Antibody Fv design against the RNA-binding protein KhpA

Target, KhpA: MTDQHLEDLIVHIVTPLVDHPDDIRVIREETDQKIALRLSVHKSDTGKVIGKQGRTAKAIRTAVFAAGVQSSKKVQFEIFD

Starting Fv, with its heavy (H:) and light (L:) chains each numbered sequentially: VH: QVQLVQSGAEVKKPGSSVKVSCKASGGPFLIVMDSWVRQAPGQGLEYLGWILFNFGFTKYNEKFKGRVTITADKSTSTAYMELSSLRSEDTAVYYCARNVESDDDDVDYLDYWGQGTMVTVSS VL: DVVMTQSPLSLPVTLGQPASISCRSSQSLLDFDGEYSLYWFQQRPGQSPRRLIYKASNRDSGVPDRFSGSGSGTDFTLKISRVEAEDVGVYYCMQSLQGSITFGQGTKLEIK

The predicted pose of the binder on its target:
């Protein structure tokens, strides 16, 4: 884990889920205490990333939180439409 | 429904290595986290590490300081845990456990458990 | 590292009576989503562990409703309203805050 950027992990997970991988955007906002990651995708792909009853989004969030455990900062993850 | 079937019991000498396999049925699932937990005779549960199966991302318990390596083979749906430089205190039952988040509701960490693999380290 | 402390470590109970197991963490288990990363497991003699409770208070499918979890912050409790013979085993709490997994020492429940 230790060398992998969280943005790269998010792109890696999301790429097989979407029809428009070139539109994947991950915005990182970092302070001394937290890392906030915001994902956007093509609007036709939003549902694929969220998944039925939000299950896919929750799974992605869980993976991102787990990957961020080496940081002393709190990790936040949101999906933008 | 997920089932985890682990490889059979092993007897090892100090200083050698052991590699335990954990084959999953069910799926396919995109987000799969396989954890490894051990239990020495009469003792509690001790976490070893986990792997994000389809992506190769791992986290290890620092207590083991590089003696644990967790890998995954997507083509056989099998995760592996290798423990090197074995000592007598590594004698334990080794469990794999999995959470799957692509199909079911809010179920989280260590939802499904394998049957355990007894590893005995003796001269 | 988050330290998880269970009490009691040994819990003899009369059949049909309630049982209560405490788990205390060295820091708050509140995660980003406002949920507690606290889990309860049961290990019957000779068996693999089985998850009972996730996110402090949510009962897994197939777990009898006599099991309940509660708590917040650093203090959590597993309750069994009426102990049955099949409840014999060791119970563990676990935290997974930010993917760092730690188990409590275990509580051995037995029928006296």
């Amino acid at each position: 884990m230790t060398d992998q950027h969280l943005e790269d992990l998010i792109v890696h997970i999301v790429t097989p889920l979407v029809d428009h991988p070139d539109d994947i955007r991950v915005i990182r906002e970092e302070t001394d205490q937290k890392i906030a990651l915001r994902l956007s995708v093509h609007k036709s792909d939003t549902g694929k990333v969220i998944g039925k009853q939000g299950r896919t989004a929750k799974a992605i969030r869980t993976a991102v939180f787990a990957a961020g455990v080496q940081s002393s900062k709190k990790v936040q993850f949101e999906i933008f439409d | 429904q997920v089932q985890l079937v682990q490889s059979g019991a092993e007897v090892k000498k100090p200083g050698s290595s052991v590699k335990v396999s954990c084959k999953a049925s069910g799926g396919p699932f995109l987000i799969v986290m396989d954890s490894w937990v051990r239990q020495a005779p009469g003792q509690g549960l001790e976490y070893l590490g986990w792997i994000l199966f389809n992506f190769g991302f791992t986290k290890y318990n620092e207590k083991f300081k590089g003696r644990v390596t967790i890998t995954a083979d997507k083509s056989t749906s099998t995760a592996y845990m290798e423990l090197s430089s074995l000592r007598s205190e590594d004698t334990a039952v080794y469990y794999c456990a999995r959470n799957v988040e692509s199909d079911d509701d809010d179920v989280d960490y260590l939802d499904y458990w394998g049957q355990g693999t007894m590893v005995t380290v003796s001269s | 590292d988050v330290v998880m402390t269970q009490s009691p470590l040994s819990l003899p109970v009369t059949l049909g009576q309630p049982a209560s197991i405490s788990c205390r963490s060295s820091q708050s288990l509140l995660d980003f989503d406002g949920e507690y990363s606290l889990y309860w497991f049961q290990q019957r003699p000779g068996q693999s562990p089985r998850r009972l409770i996730y996110k402090a208070s949510n009962r897994d499918s197939g777990v009898p409703d006599r099991f309940s979890g509660s708590g917040s912050g650093t203090d959590f409790t597993l309750k069994i309203s009426r102990v049955e013979a099949e409840d014999v085993g060791v119970y563990y709490c676990m935290q997974s805050l930010q993917g760092s997994i730690t188990f409590g020492q275990g509580t051995k429940l037995e029928i006296k």

All structures and binding outcomes here are computed predictions, and none comes from an experiment.

Step 1. H:p.Phe55Tyr and H:p.Phe57Leu alter two CDR-H2 rings: H:Phe55 rests against target His12 and Ile13, and H:Phe57 against target Met1. The pair is inferior to the starting design by the score and is dropped. No reliable pose emerges, so the new contacts are unknown and neither mutation can be blamed alone.

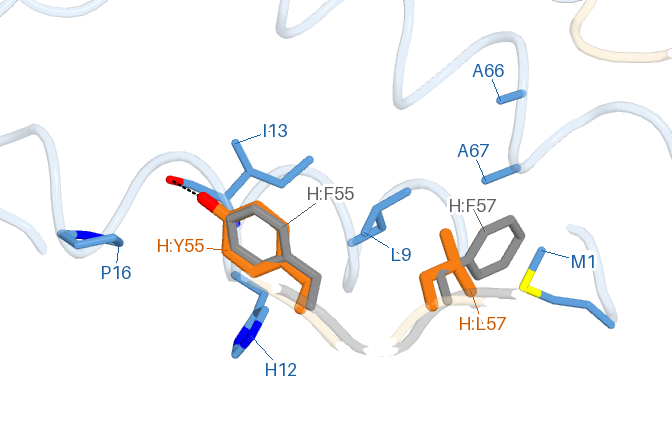
H:p.Phe55Tyr and H:p.Phe57Leu near target Met1, His12 and Ile13, with old side chains gray, new ones orange and target residues blue. Here and below, any dashes link polar atoms that lie close in one sampled model; the text goes by what most predictions agree on, which may be fewer bonds.

Step 2. L:p.Ser100Arg replaces a CDR-L3 serine that has no lasting contact with KhpA. By the score the mutant is superior, and it becomes the best design so far. The arginine hydrogen-bonds to the backbone of target Val69. Elsewhere, H:Leu52 meets target Ile13, H:Lys59 bonds to the backbone of target Ala67 and L:Gln98 meets target Lys74, while L:Phe32 leaves target Phe65. The longer side chain probably helps by reaching the target and settling the surrounding interface.

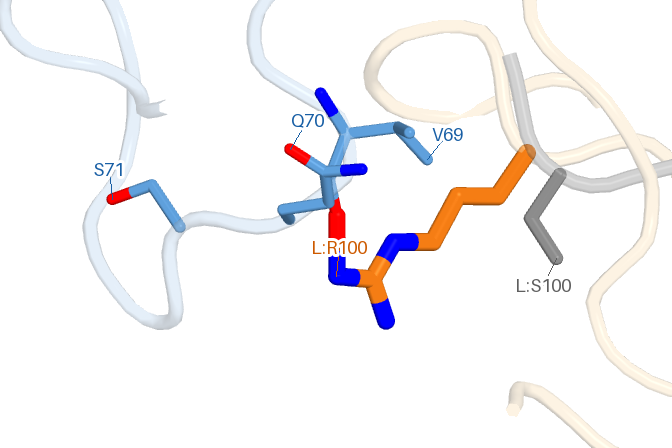
L:p.Ser100Arg beside target Val69, Gln70 and Ser71.

Step 3. H:p.Leu52Phe enlarges a CDR-H2 residue lying against Ile13 and Ala63, both in target helices. The result is far inferior by the score, and leucine stays. The complex cannot be modelled with confidence. A plausible reading is that the space between these helices fits a leucine but is too tight for a rigid ring.

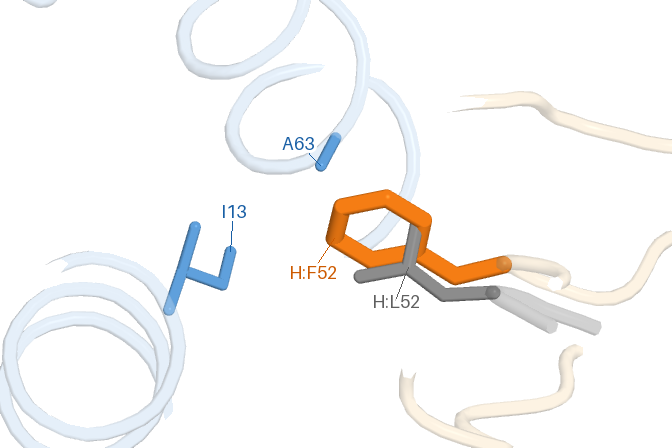
H:p.Leu52Phe with target Ile13 and Ala63.

Step 4. H:p.Phe55His changes the ring that now covers target His12, Ile13 and Pro16. This design is inferior by the score and is set aside. Its pose is too uncertain to read, but a smaller, more polar ring may be a poor partner for this largely nonpolar patch.

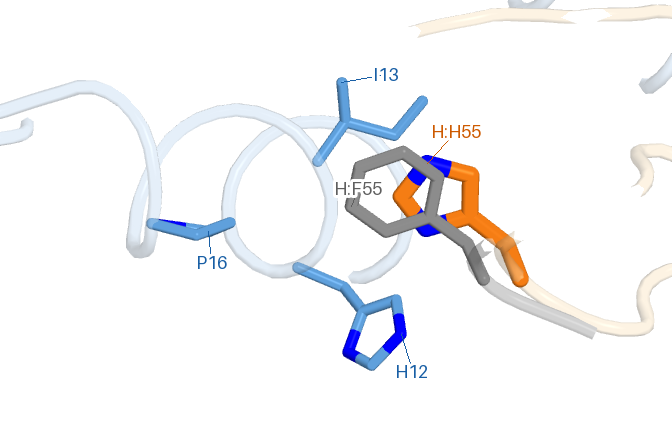
H:p.Phe55His next to target His12, Ile13 and Pro16.

Step 5. L:p.Asp33Ser and L:p.Arg100Ala remove two charges: the CDR-L1 aspartate forms a salt bridge with target Arg61, and the arginine bonds to the backbone of target Val69. Together they prove far inferior by the score, and neither is kept. There is no dependable pose. Serine cannot form the salt bridge and alanine's side chain cannot donate a hydrogen bond, so either loss may contribute.

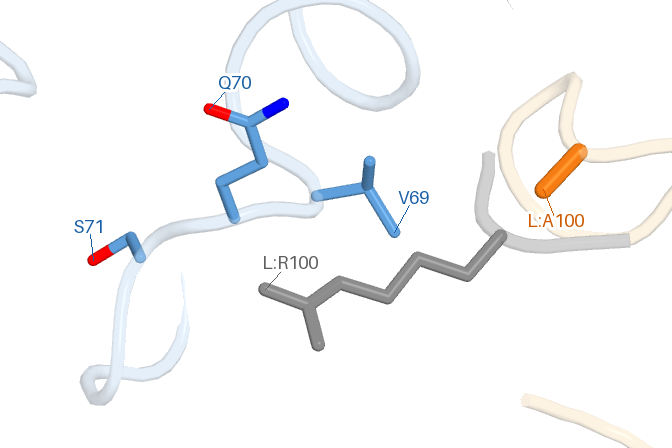
L:p.Arg100Ala beside target Val69, Gln70 and Ser71.

Step 6. L:p.Gln98Gly removes the side chain of a CDR-L3 residue that bonds to the backbone of target Lys73 and leans on target Lys74. The score is essentially level, so glutamine remains. Glycine only grazes target Val69 and Gln70, and both H:Lys59 and L:Arg100 lose their contacts with target Val69. These interactions appear dispensable, which suggests that the arginine's hydrogen bond does not fully explain step 2.

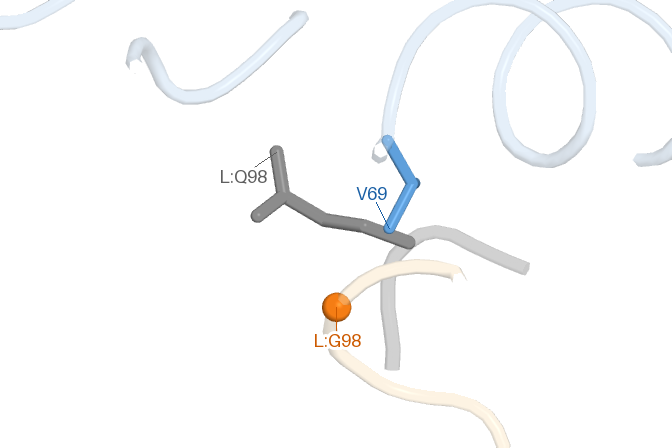
L:p.Gln98Gly near target Val69, with the old binder laid onto the new pose.

Step 7. L:p.Asp33Glu lengthens the partner of target Arg61, while L:p.Gln98Gly again removes the glutamine at target Lys73 and Lys74. The design is on a par with the best design so far and is not adopted. Glutamate keeps the salt bridge and lies along target Arg61. Glycine brushes target Phe65 and Ala66, and the same contacts with target Val69 disappear. Either acid seems able to serve the target arginine.

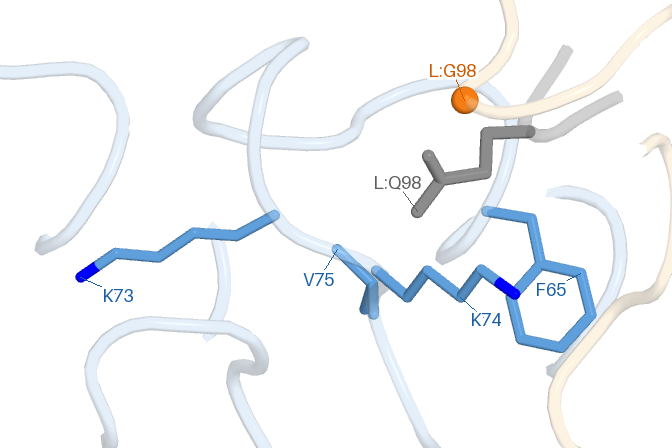
L:p.Gln98Gly with target Phe65, Lys73, Lys74 and Val75.

Step 8. H:p.Glu101Leu and H:p.Val107Gly change two CDR-H3 residues that touch target Ala59, and L:p.Phe32Tyr changes a CDR-L1 ring resting on target Gln76. The trio is superior by the score and is carried forward. H:Leu101 covers target Ala59 and Thr62, H:Gly107 makes no stable contact, and L:Tyr32 lies against target Arg61 and Phe65. Target Lys58 gains a salt bridge with L:Glu35, though it also nears the like charge of L:Lys55. H:Leu52 leaves target Ile13, and hydrogen bonds from H:Lys59 to target Ala67 and H:Asp103 to target Arg55 are lost. Leucine plausibly suits this uncharged patch of helix better than glutamate, but no mutation is tested separately.

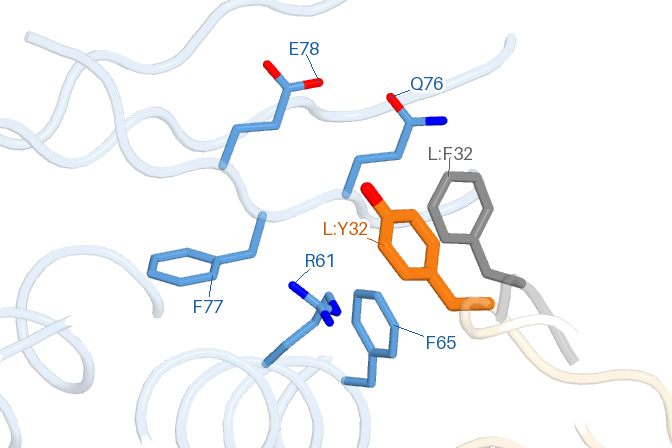
L:p.Phe32Tyr near target Arg61, Phe65 and Gln76, with the old binder laid onto the new pose.

Step 9. H:p.Asn99Gly and H:p.Leu110Met sit at opposite ends of CDR-H3, where neither old residue holds a contact with KhpA. The outcome is far superior by the score, making this the best design so far. The new residues do not engage the target either. However, H:Lys59 now bonds to the backbone of target Ala66 and Ala67, and H:Leu101 reaches target Ala63. L:Lys55 is no longer close to target Lys58, and L:Tyr32 leaves target Arg61. The benefit is presumably indirect, perhaps through a reshaped loop base, and cannot be assigned to one mutation.

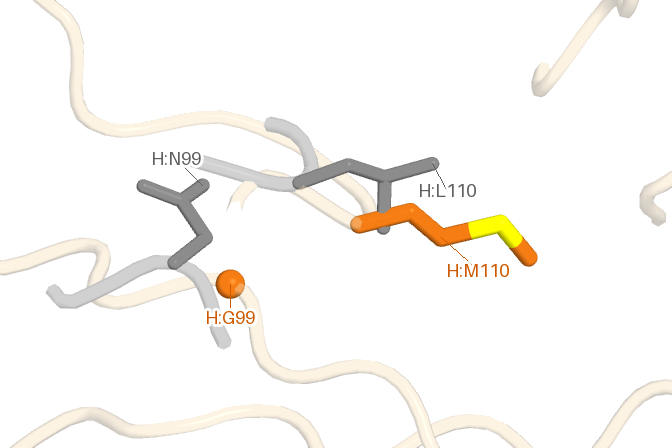
H:p.Asn99Gly and H:p.Leu110Met, with no target residue near enough to draw.

Step 10. H:p.Phe55Tyr, now alone, adds a hydroxyl to the ring on target His12 and Ile13. Little changes by the score, and phenylalanine is retained. Tyrosine keeps both contacts and adds target Leu9, while target Ala63 passes from H:Leu52 to H:Ile31. A six-membered aromatic ring seems sufficient here. That casts suspicion on H:p.Phe57Leu in step 1, although the background differs.

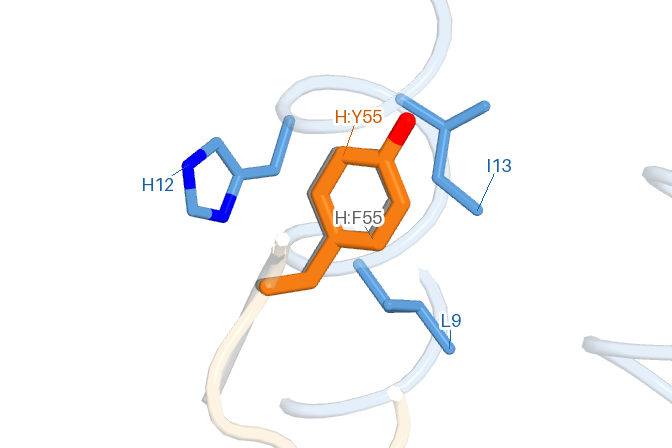
H:p.Phe55Tyr against target Leu9, His12 and Ile13.

Step 11. H:p.Asp105Glu extends a CDR-H3 acid with no persistent target contact. The two designs are comparable by the score, so aspartate stays. Glutamate only just reaches target Arg55, probably too loosely for the opposite charges to matter.

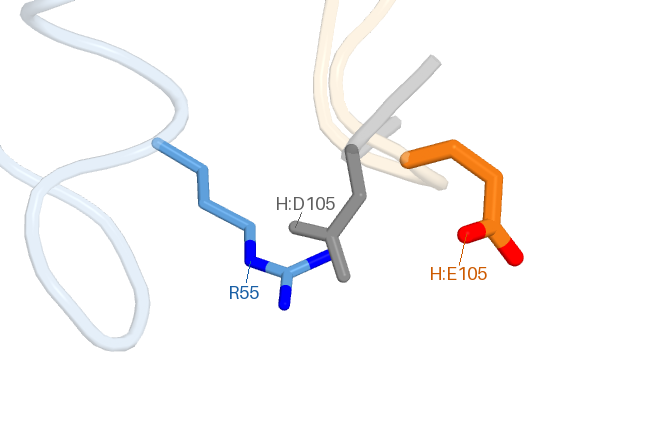
H:p.Asp105Glu near target Arg55.

Step 12. H:p.Phe55Leu puts a branched aliphatic chain in place of the ring on target His12 and Ile13. By the score it is inferior, and it is discarded. Leucine still touches both residues, but H:Trp50 loses target Ala67 and H:Leu52 loses target Leu9 and Ala63. Hydrophobicity alone appears insufficient, and the broad ring may help to seat the rest of CDR-H2.

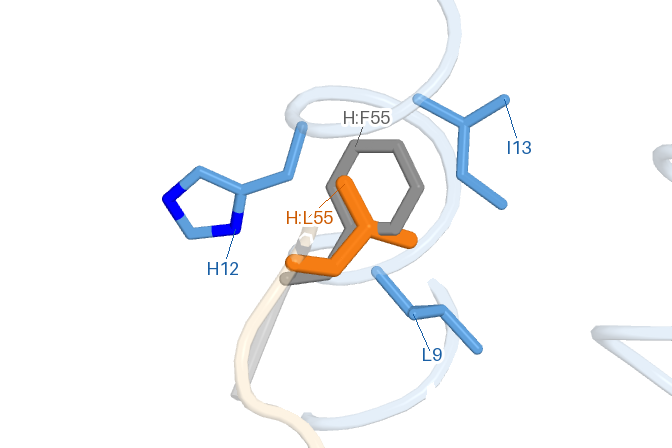
H:p.Phe55Leu against target Leu9, His12 and Ile13.

Step 13. H:p.Asp103Pro, H:p.Met110Asp and L:p.Tyr32Ser come together. Beforehand, H:Asp103 skims target Arg55, H:Met110 has no regular contact, and L:Tyr32 lies on target Phe65 and Gln76. The combination is far inferior by the score and goes no further. Proline still skims target Arg55, and H:Asp110 stays off the target. Serine keeps target Phe65 and bonds to the backbone of target Val75, but loses target Gln76. Also gone are the contacts of H:Phe57, H:Lys59 and H:Leu101 with target His5, Ala66 and Ala63, respectively. A stiffer loop, a charge at its base or the missing ring could each be responsible.

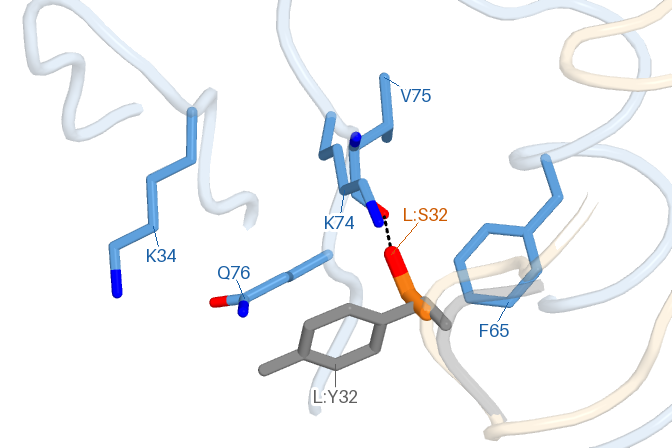
L:p.Tyr32Ser with target Phe65, Val75 and Gln76.

Step 14. H:p.Phe57Tyr modifies the ring that now contacts target His5, Leu9 and Ala67. It roughly ties with the best design so far, which stands. Tyrosine holds target Leu9 and Ala67 and trades target His5 for Met1, suggesting room for a hydroxyl as long as the ring remains.

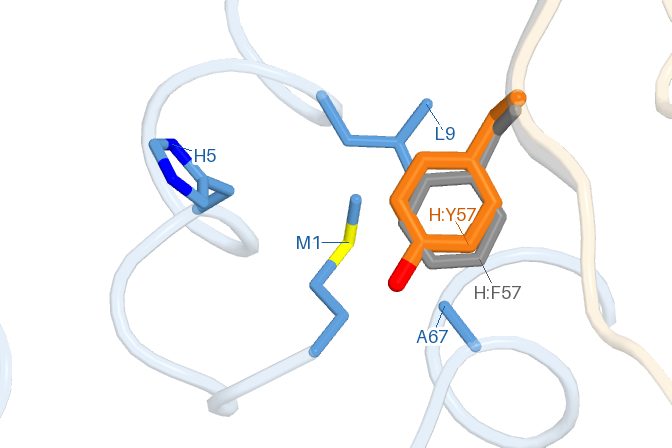
H:p.Phe57Tyr among target Met1, His5, Leu9 and Ala67.

Step 15. H:p.Phe57Ile swaps the same ring, on target His5, Leu9 and Ala67, for a β-branched side chain. The mutant comes out inferior by the score and is not kept. Isoleucine touches target Leu9 and His12, giving up the other two. H:Phe55 gains a backbone hydrogen bond to target His12, but H:Leu52 loses target Leu9 and H:Leu101 loses target Ala63. Spanning the two target helices here probably takes an aromatic ring's reach.

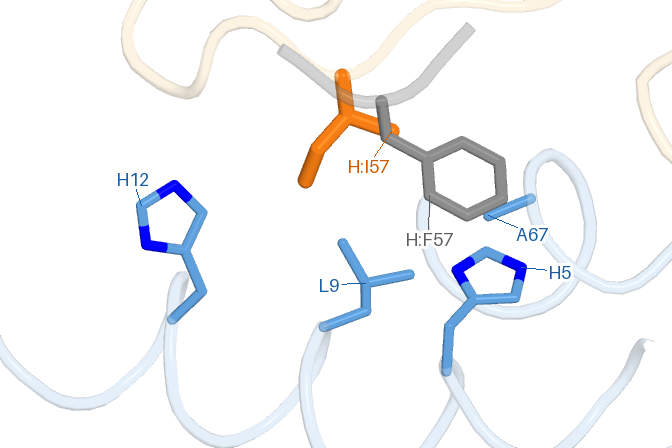
H:p.Phe57Ile among target His5, Leu9, His12 and Ala67.

Step 16. H:p.Met33Leu in CDR-H1 and H:p.Ser102Ile in CDR-H3 change residues that lightly touch target Ala66 and Ala59, respectively. With them, L:p.Asp33Ala removes the acid that pairs with target Arg61 and abuts target Phe65. The set is inferior by the score and is left behind. H:Leu33 stays marginal, H:Ile102 settles on target Ala59, and L:Ala33 scarcely reaches either former partner. The lost salt bridge is the likeliest cause, consistent with steps 5 and 7, though it is not isolated.

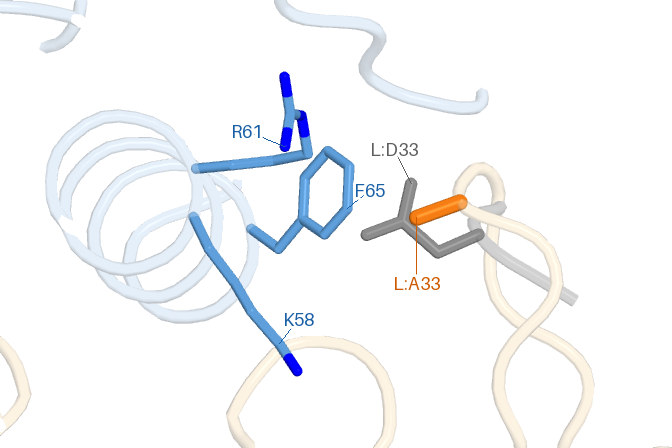
L:p.Asp33Ala near target Lys58, Arg61 and Phe65.

Step 17. H:p.Trp50Arg replaces the CDR-H2 indole covering target Ala66 and Ala67, and H:p.Ser102Tyr replaces the serine grazing target Ala59. By the score the pair is inferior, and it is not adopted. Arginine touches target Ala66 and bonds to the backbone of target Phe65 and Ala66. H:Tyr102 meets target Leu17 and Thr56, and L:Tyr32 gains target Arg61 and Glu78. However, H:Lys59 loses its bonds to the target backbone and H:Ile31 leaves target Ile60. An arginine near H:Lys59 may compete for backbone carbonyls while covering the alanines less well, but the tyrosine's share is unknown.

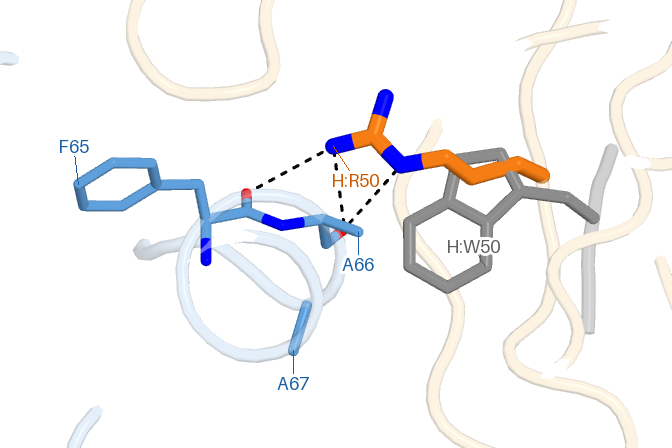
H:p.Trp50Arg beside target Phe65, Ala66 and Ala67.

The best design overall comes from step 9. It carries L:p.Ser100Arg, H:p.Glu101Leu, H:p.Val107Gly, L:p.Phe32Tyr, H:p.Asn99Gly and H:p.Leu110Met. It is far superior to the start by the score, and its interface is predicted with confidence.

Final Fv: VH: QVQLVQSGAEVKKPGSSVKVSCKASGGPFLIVMDSWVRQAPGQGLEYLGWILFNFGFTKYNEKFKGRVTITADKSTSTAYMELSSLRSEDTAVYYCARGVLSDDDDGDYMDYWGQGTMVTVSS VL: DVVMTQSPLSLPVTLGQPASISCRSSQSLLDYDGEYSLYWFQQRPGQSPRRLIYKASNRDSGVPDRFSGSGSGTDFTLKISRVEAEDVGVYYCMQSLQGRITFGQGTKLEIK

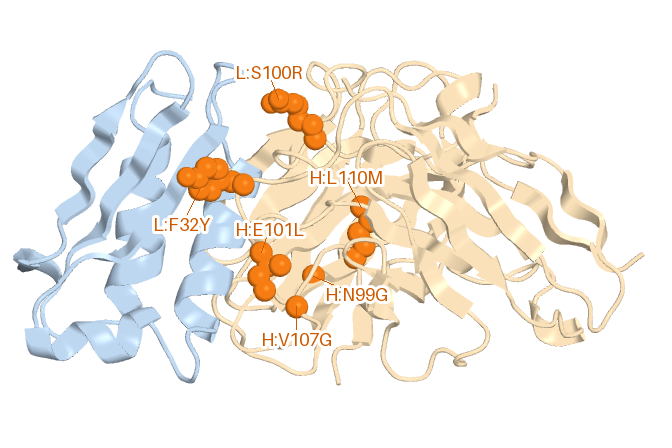
The whole final complex, with KhpA pale blue, the Fv pale orange and side chains that differ from the start as orange spheres.

The predictions favor nonpolar cover of the KhpA helices, over Leu9, His12, Ile13, Pro16 and Leu17 and over Ala59, Ala63, Ala66 and Ala67. The heavy chain supplies it: phenylalanine or tyrosine at H:55 and H:57, leucine at H:52 and probably tryptophan at H:50 and leucine at H:101. H:Leu30 and H:Ile31 complete this surface, although neither is varied.

Around that core, the favored models have an acid at L:33 for target Arg61, L:Glu35 for target Lys58, and an aromatic ring at L:32 for target Phe65 and Gln76. H:Lys59 bonds to the backbone of target Ala66 and Ala67. Arginine is preferred to serine at L:100, though its hydrogen bond is not among the final design's main contacts. Glycine at H:99 with methionine at H:110 brings a large predicted gain without engaging KhpA directly, so the base of CDR-H3 deserves attention.

The predictions disfavor phenylalanine at H:52, histidine or leucine at H:55, and isoleucine at H:57. On weaker evidence from combined mutations, they also argue against removing the acid at L:33 or the ring at L:32, placing proline at H:103, and introducing a charge at H:50 or H:110.